A flat, exposed patch of aromatic rings edged with charges poses a chemical problem: a binder has to cover the rings while leaving the polar rim with water or suitable partners. Here the patch belongs to a bacterial cold shock domain-containing protein, and the binder is a nanobody.

Target: MAKGKVKWFNDKKGFGFITPDDNSGDVFVHYSVIDKQGFKTLKEDMEVEFEATQTDKGLKATKVVPPAKPAAEEKEKSEKK

Starting nanobody: QLQLVESGGGLVQPGGSLRLSCAASGFTYDDYFDAWVRQPHGKGLEYIATIHNDGSFIWYSDSVKGRFTISRDNAKNTLYLQMNSLKPEDTAMYYCARLVLEEYDDLTIYKGQGTQVTVSS

Predicted starting complex, target first:
């Protein structure tokens, strides 16, 4: 899985974009690929893991894994012991 | 068929300004986002500004926030990007895009041919 940061996500329309950490190009995210319980949404600047595929319309996420809590940077630092 | 045509690119010195336009014609959609997307040479696409056609949503990337302004003229079906305080790192091909969610997770992105913006001393 790649790592990235959420650019924006619109709750009413159910989609948004992620910027990959390697700056390979912004990735479209539909709510249906968000791997979380409850209301499937993302917050701007949230760090996520994702899988994506290249399409002729651009990069499209096939899976997005948000952090267990909205403190992804703190969690990521904890995991790097 | 939806067509998007960008104009207004060019060569400008750092600190300068440009105004990009994107004329849309063809299919009428009632629910979509328009965006400005740029591609620096050798890099992927970067969405820098987005606006919903109903006025409920405007977003800017941190890289352009405070310097660029996205707007629409609904009567002319035209999208604009006012770019101020331009920097060399703003050099890229700039595309307008219309993002239409047509089915569950099937985003269709209509993108124009692009207009080059070069910021150079």
């Amino acid at each position: 899985m790649a790592k990235g940061k959420v650019k924006w996500f619109n709750d009413k329309k159910g989609f948004g974009f992620i910027t990959p950490d390697d700056n390979s190009g912004d990735v479209f995210v539909h709510y249906s690929v968000i791997d979380k319980q409850g209301f499937k949404t993302l917050k701007e600047d949230m760090e996520v893991e994702f899988e994506a595929t290249q399409t002729d319309k651009g990069l499209k996420a096939t899976k997005v894994v948000p952090p267990a809590k909205p403190a992804a940077e703190e969690k990521e630092k904890s995991e790097k012991k | 068929q939806l067509q998007l045509v960008e104009s207004g690119g060019g060569l400008v010195q750092p600190g300068g300004s440009l105004r990009l336009s994107c004329a849309a014609s063809g299919f009428t959609y009632d629910d979509y986002f328009d965006a400005w997307v740029r591609q620096p040479h050798g890099k992927g696409l970067e969405y820098i500004a987005t606006i919903h056609n109903d006025g409920s949503f405007i977003w800017y990337s941190d890289s352009v926030k405070g310097r660029f302004t996205i707007s629409r003229d609904n009567a002319k079906n035209t999208l604009y990007l006012q770019m101020n305080s331009l920097k060399p790192e703003d050099t890229a091909m700039y595309y307008c895009a219309r993002l239409v969610l047509e089915e569950y997770d099937d985003l269709t992105i209509y993108k124009g041919q692009g207009t080059q913006v070069t910021v150079s001393s």

The target's strands display Trp8, Phe15, Phe17, Phe28 and His30, with Lys13, Glu44 and Lys57 on nearby loops. Numbering is sequential along each chain, not by an antibody scheme. All structures and binding outcomes here are computed predictions, and none is measured. Each step alters the reference, the best design so far.

## Step 1: Y29F

Problem. Binder Tyr29, in the first binding loop (CDR1), has no lasting contact with the target. Does Y29F matter?

Solution. Predicted binding is essentially unchanged, so Tyr29 stays. Phe29 also lies clear of the target, which probably explains the indifference, although binder Tyr47 loses some contacts.

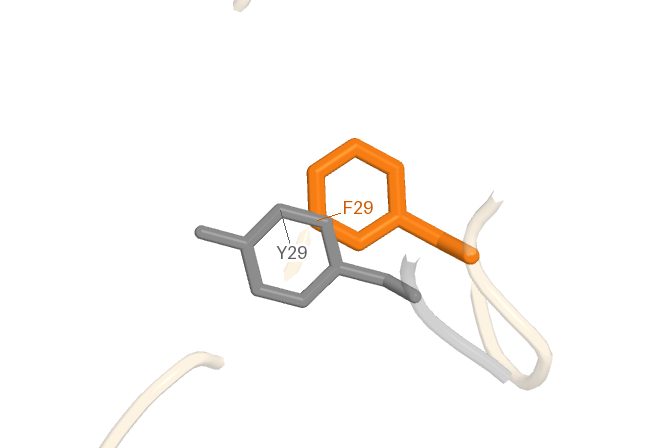
Y29F, with the old side chain gray and the new orange; target residues, otherwise blue, are too distant to appear. In every panel, a dashed line is a polar contact in that particular model; the text counts only contacts that most of the models share.

## Step 2: W59L

Problem. Binder Trp59, just past CDR2, rests against target Lys7 and Trp8 and hydrogen-bonds to Glu44 and the Lys7 backbone. What does W59L do?

Solution. It is predicted to diminish binding, and no reliable bound arrangement emerges. Leucine is hydrophobic but probably cannot replace the broad indole face.

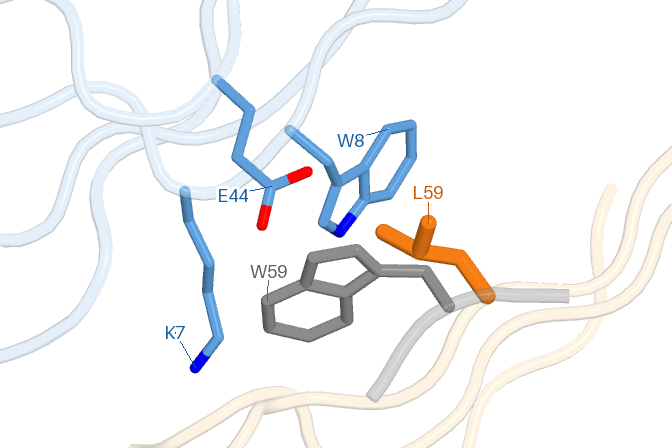
W59L beside target Lys7, Trp8 and Glu44.

## Step 3: W59D and Y104S

Problem. W59D replaces the same indole, while Y104S alters a CDR3 residue with a backbone hydrogen bond to target His30. How does the pair fare?

Solution. The predicted loss is large, and the complex cannot be modelled with confidence. A small, charged aspartate seems ill suited to covering target Trp8, though the serine may contribute.

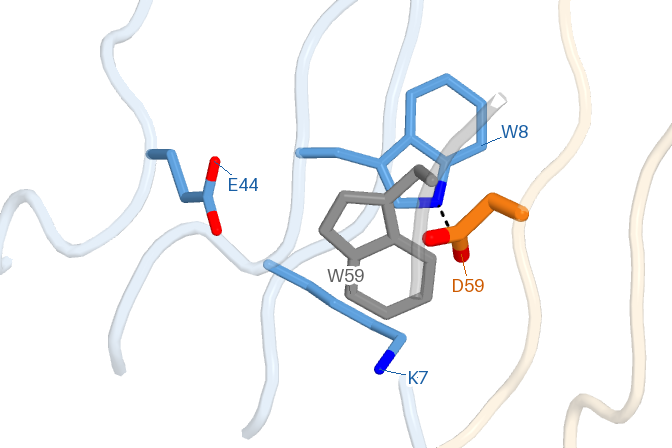
W59D beside target Lys7, Trp8 and Glu44.

## Step 4: F33Y

Problem. Binder Phe33, in CDR1, nestles among target Trp8, Asn10, Lys13 and Phe15. What follows when F33Y adds a hydroxyl?

Solution. The variant is expected to be a weaker binder. Its placement is uncertain, so we can only infer that the hydroxyl lacks room or a polar partner.

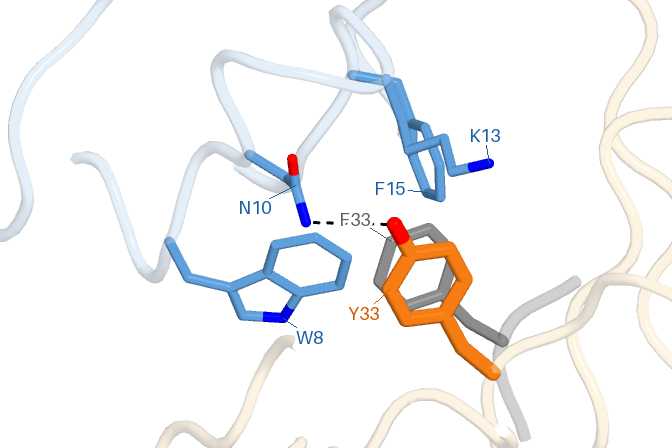
F33Y among target Trp8, Asn10, Lys13 and Phe15.

## Step 5: T50M and Y104L

Problem. Binder Thr50, at the edge of CDR2, touches target Trp8, and binder Tyr104 has its backbone bond to His30. What do T50M and Y104L bring?

Solution. They are expected to reduce affinity. Met50 still meets Trp8, but Leu104 only grazes target Lys60, and binder Phe33 leaves target Trp8 and Asn10. Either substitution could be shifting the fit.

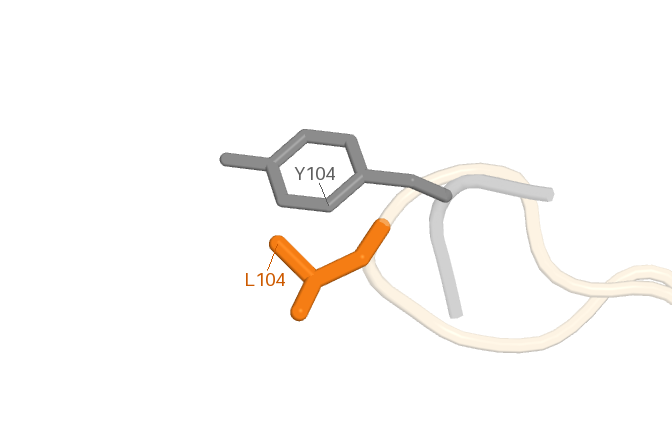
Y104L, with the old binder overlaid on the new pose and no target residue near enough to draw.

## Step 6: F57Y and W59F

Problem. Binder Phe57, in CDR2, joins Trp59 against target Trp8. What happens with F57Y and W59F, which keep both aromatic?

Solution. The result is a predicted loss. Both rings still touch Trp8, but Phe59 lacks the indole's hydrogen bonds, and binder Thr108 loses its bond to target Lys57. The smaller ring, the added hydroxyl or both may be responsible.

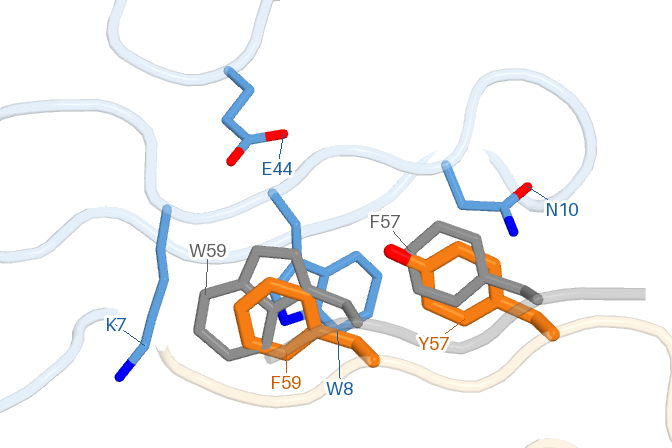
W59F and F57Y near target Lys7, Trp8, Asn10 and Glu44.

## Step 7: T50G

Problem. T50G removes the binder's small threonine side chain from beside target Trp8. What is the effect?

Solution. Binding is predicted to diminish, with no dependable pose. Glycine may leave a gap or loosen the binder's strand.

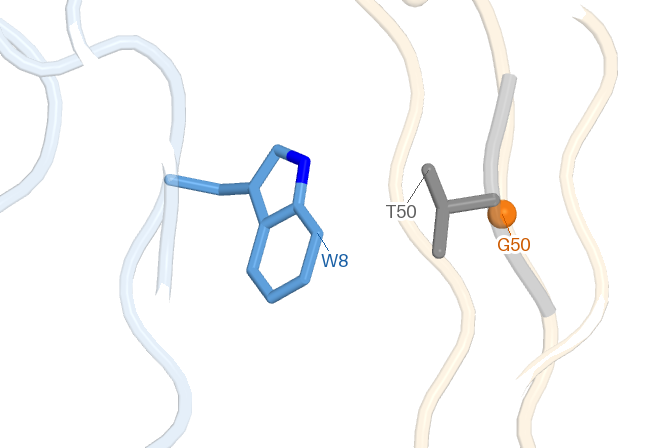
T50G beside target Trp8.

## Step 8: Y104N and L107V

Problem. In CDR3, binder Tyr104 has a backbone bond to target His30, and Leu107 lies on target Phe15 and Phe28. What do the smaller residues of Y104N and L107V do?

Solution. They are predicted to boost binding, and both enter the reference. Asn104 makes no persistent contact, Val107 keeps both rings, and binder Asp105 now hydrogen-bonds to target His30 and Tyr31. The loop apparently settles better, even as binder Trp59 loses its hydrogen bonds. Neither substitution can be credited alone.

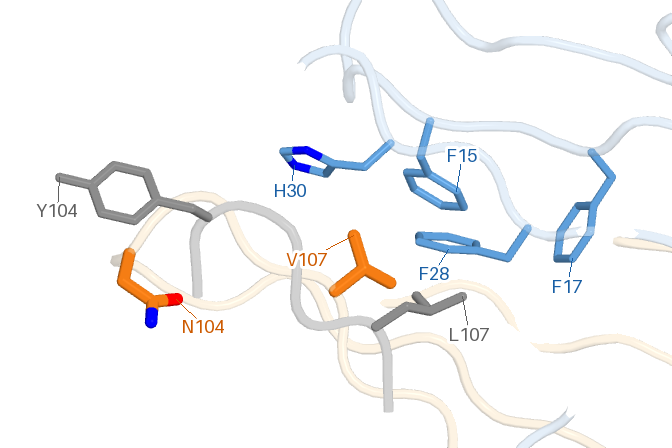
L107V and Y104N with target Phe15, Phe17, Phe28 and His30.

## Step 9: D31Y

Problem. Binder Asp31, in CDR1, forms a salt bridge with target Lys13. How does D31Y compare?

Solution. It is expected to reduce affinity sharply. The tyrosine only brushes Lys13, and although binder His52 gains contact with that lysine, this probably cannot replace the charge pair.

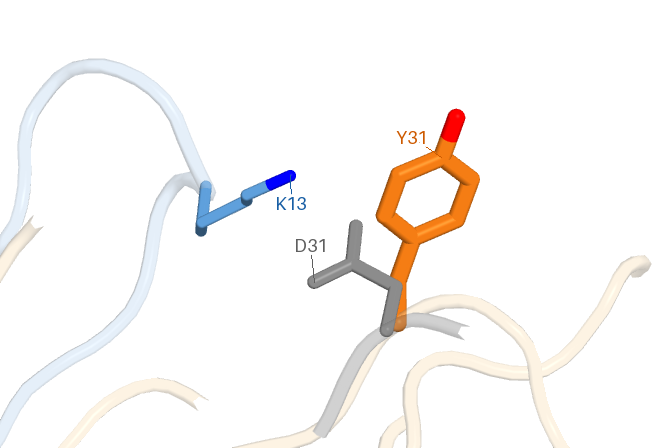
D31Y beside target Lys13.

## Step 10: F57H

Problem. Binder Phe57 leans on target Trp8. What comes of the smaller, more polar ring in F57H?

Solution. A predicted loss follows. His57 merely skims target Asn10, and binder Thr50 also loses Trp8, though Phe33 regains it. Histidine seems a poorer cover for the indole.

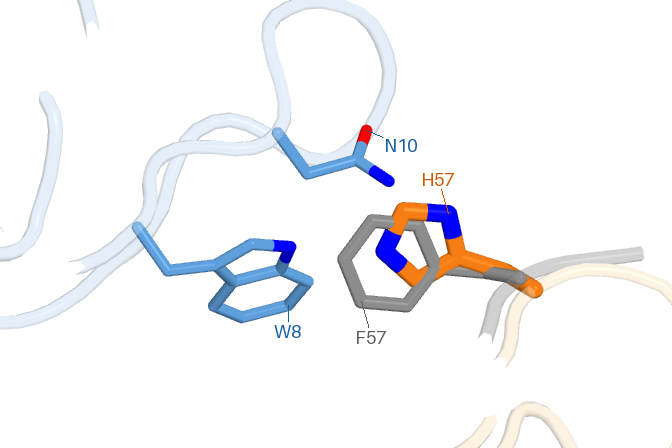
F57H near target Trp8 and Asn10.

## Step 11: D106Q

Problem. Binder Asp106, in CDR3, pairs with target Lys57 in the starting design but only grazes His30 in the reference. What does D106Q do?

Solution. It is expected to enhance affinity and joins the reference. Gln106 touches His30 just as lightly, so the contacts do not explain the gain. Shedding an unpaired charge is one possibility.

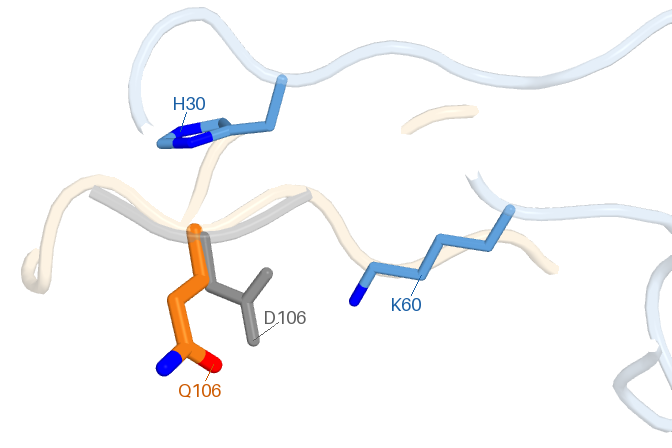
D106Q near target His30 and Lys60.

## Step 12: D105G and V107L

Problem. Binder Asp105 hydrogen-bonds to target His30 and Tyr31, while Val107 covers target Phe15 and Phe28. What if D105G accompanies V107L, a return to leucine?

Solution. This design is expected to be a much weaker binder. Leu107 additionally reaches target Phe17, but Gly105 loses the hydrogen bonds, and binder Leu99 and Ile109 leave target Phe28. Glycine may unfasten the loop, though its effect is not isolated.

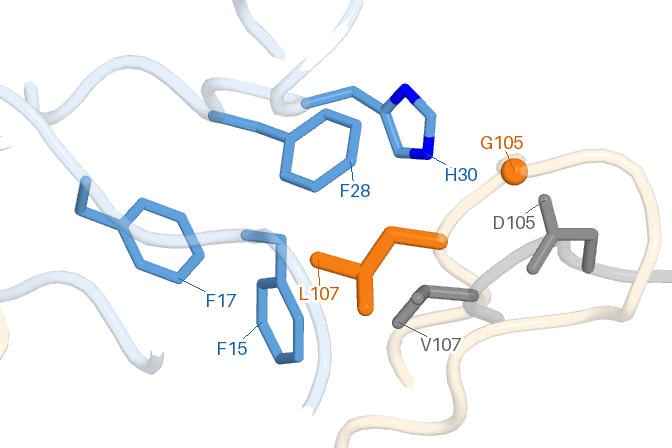
V107L and D105G by target Phe15, Phe17, Phe28 and His30, with the old binder overlaid on the new pose.

## Step 13: F33W

Problem. Binder Phe33 now sits against target Lys13 and Phe15. How does the larger ring of F33W fare?

Solution. It brings a large predicted loss. Trp33 keeps both partners, but binder Leu101 loses Phe15. Together with F33Y, this suggests little room beyond a phenyl ring.

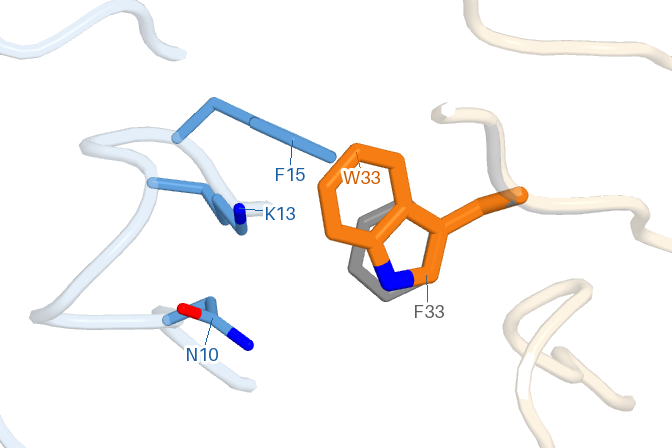
F33W by target Asn10, Lys13 and Phe15, with the old binder overlaid on the new pose.

## Step 14: T50W and F57Y

Problem. Binder Thr50 and Phe57 both contact target Trp8. What results from enlarging them with T50W and F57Y?

Solution. The pair is predicted to diminish binding greatly. Trp50 reaches target Trp8 and Phe17, but Tyr57 scarcely meets Trp8, and binder Leu99 and Val107 lose target Phe17 and Phe15, respectively. The added bulk plausibly displaces its neighbours.

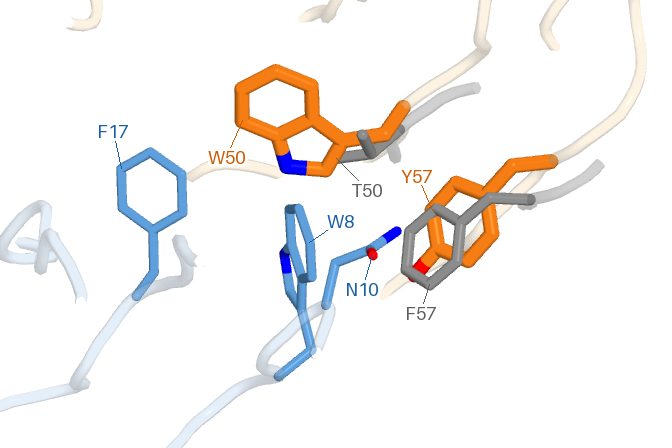
T50W and F57Y with target Trp8, Asn10 and Phe17.

## Step 15: F57V

Problem. F57V trades the binder's phenyl ring on target Trp8 for a short, branched side chain. What happens?

Solution. A much weaker binder is expected. Val57 makes no sustained target contact, suggesting that this position needs reach as well as hydrophobicity.

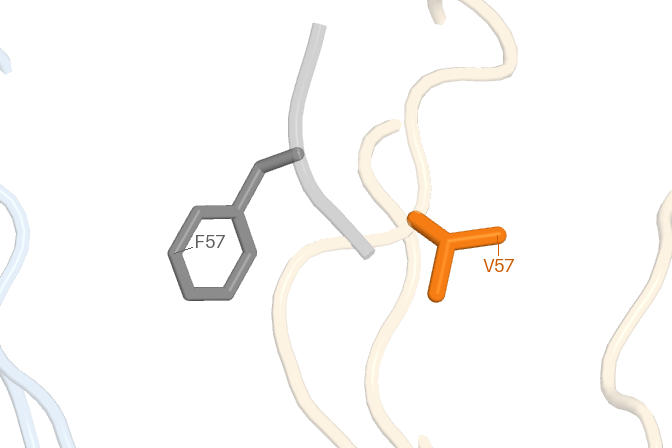
F57V, with the old binder overlaid on the new pose and no target residue near enough to draw.

## Step 16: F57Y

Problem. What does F57Y do alone, adding a hydroxyl to that same ring against target Trp8?

Solution. It is expected to reduce affinity. Tyr57 still lies on Trp8, so the contacts offer no explanation, though partly burying a hydroxyl may be costly. The larger loss in step 14 suggests that T50W does further harm there.

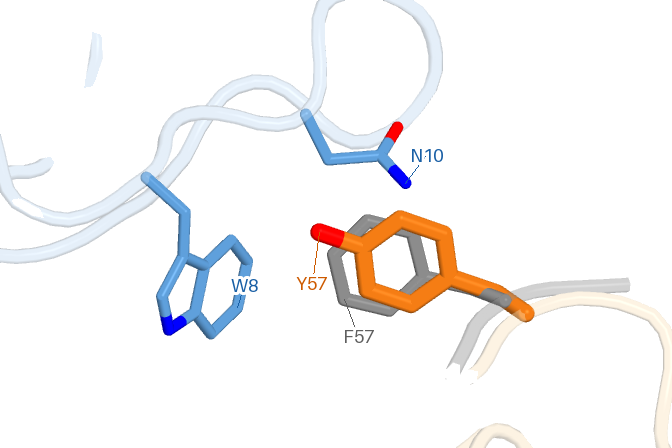
F57Y near target Trp8 and Asn10.

## The resulting design

The best design, from step 11, carries Y104N, D106Q and L107V. It is expected to be a much stronger binder than the start, and its modelled interface is moderately confident.

Final nanobody: QLQLVESGGGLVQPGGSLRLSCAASGFTYDDYFDAWVRQPHGKGLEYIATIHNDGSFIWYSDSVKGRFTISRDNAKNTLYLQMNSLKPEDTAMYYCARLVLEENDQVTIYKGQGTQVTVSS

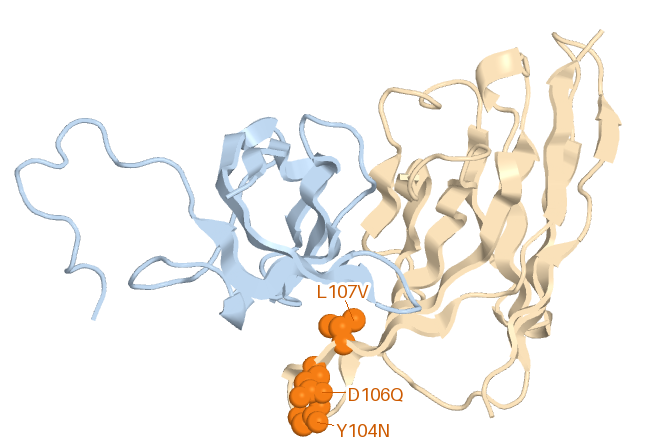
The final complex, with the target pale blue, the binder pale orange and the side chains changed by Y104N, D106Q and L107V as orange spheres.

## What this target wants

The predictions favor closely fitted cover for the target's rings. Binder Thr50, Phe57 and Trp59 meet target Trp8 with a small side chain, a plain phenyl ring and a broad indole. Binder Phe33, Tyr47, Leu99, Leu101, Val107 and Ile109 spread nonpolar surface across target Phe15, Phe17 and Phe28.

At the rim, they favor binder Asp31 pairing with target Lys13 and binder Asp105 bonding to target His30 and Tyr31. Nearby in CDR3, neutral Gln106 is preferred to aspartate, and Asn104 with Val107 to the original pair.

They disfavor enlarging binder Phe33, shrinking Trp59, making Phe57 shorter or more polar, stripping or enlarging Thr50, and giving up the Asp31 salt bridge. Even a lone hydroxyl on Phe33 or Phe57 brings a predicted loss.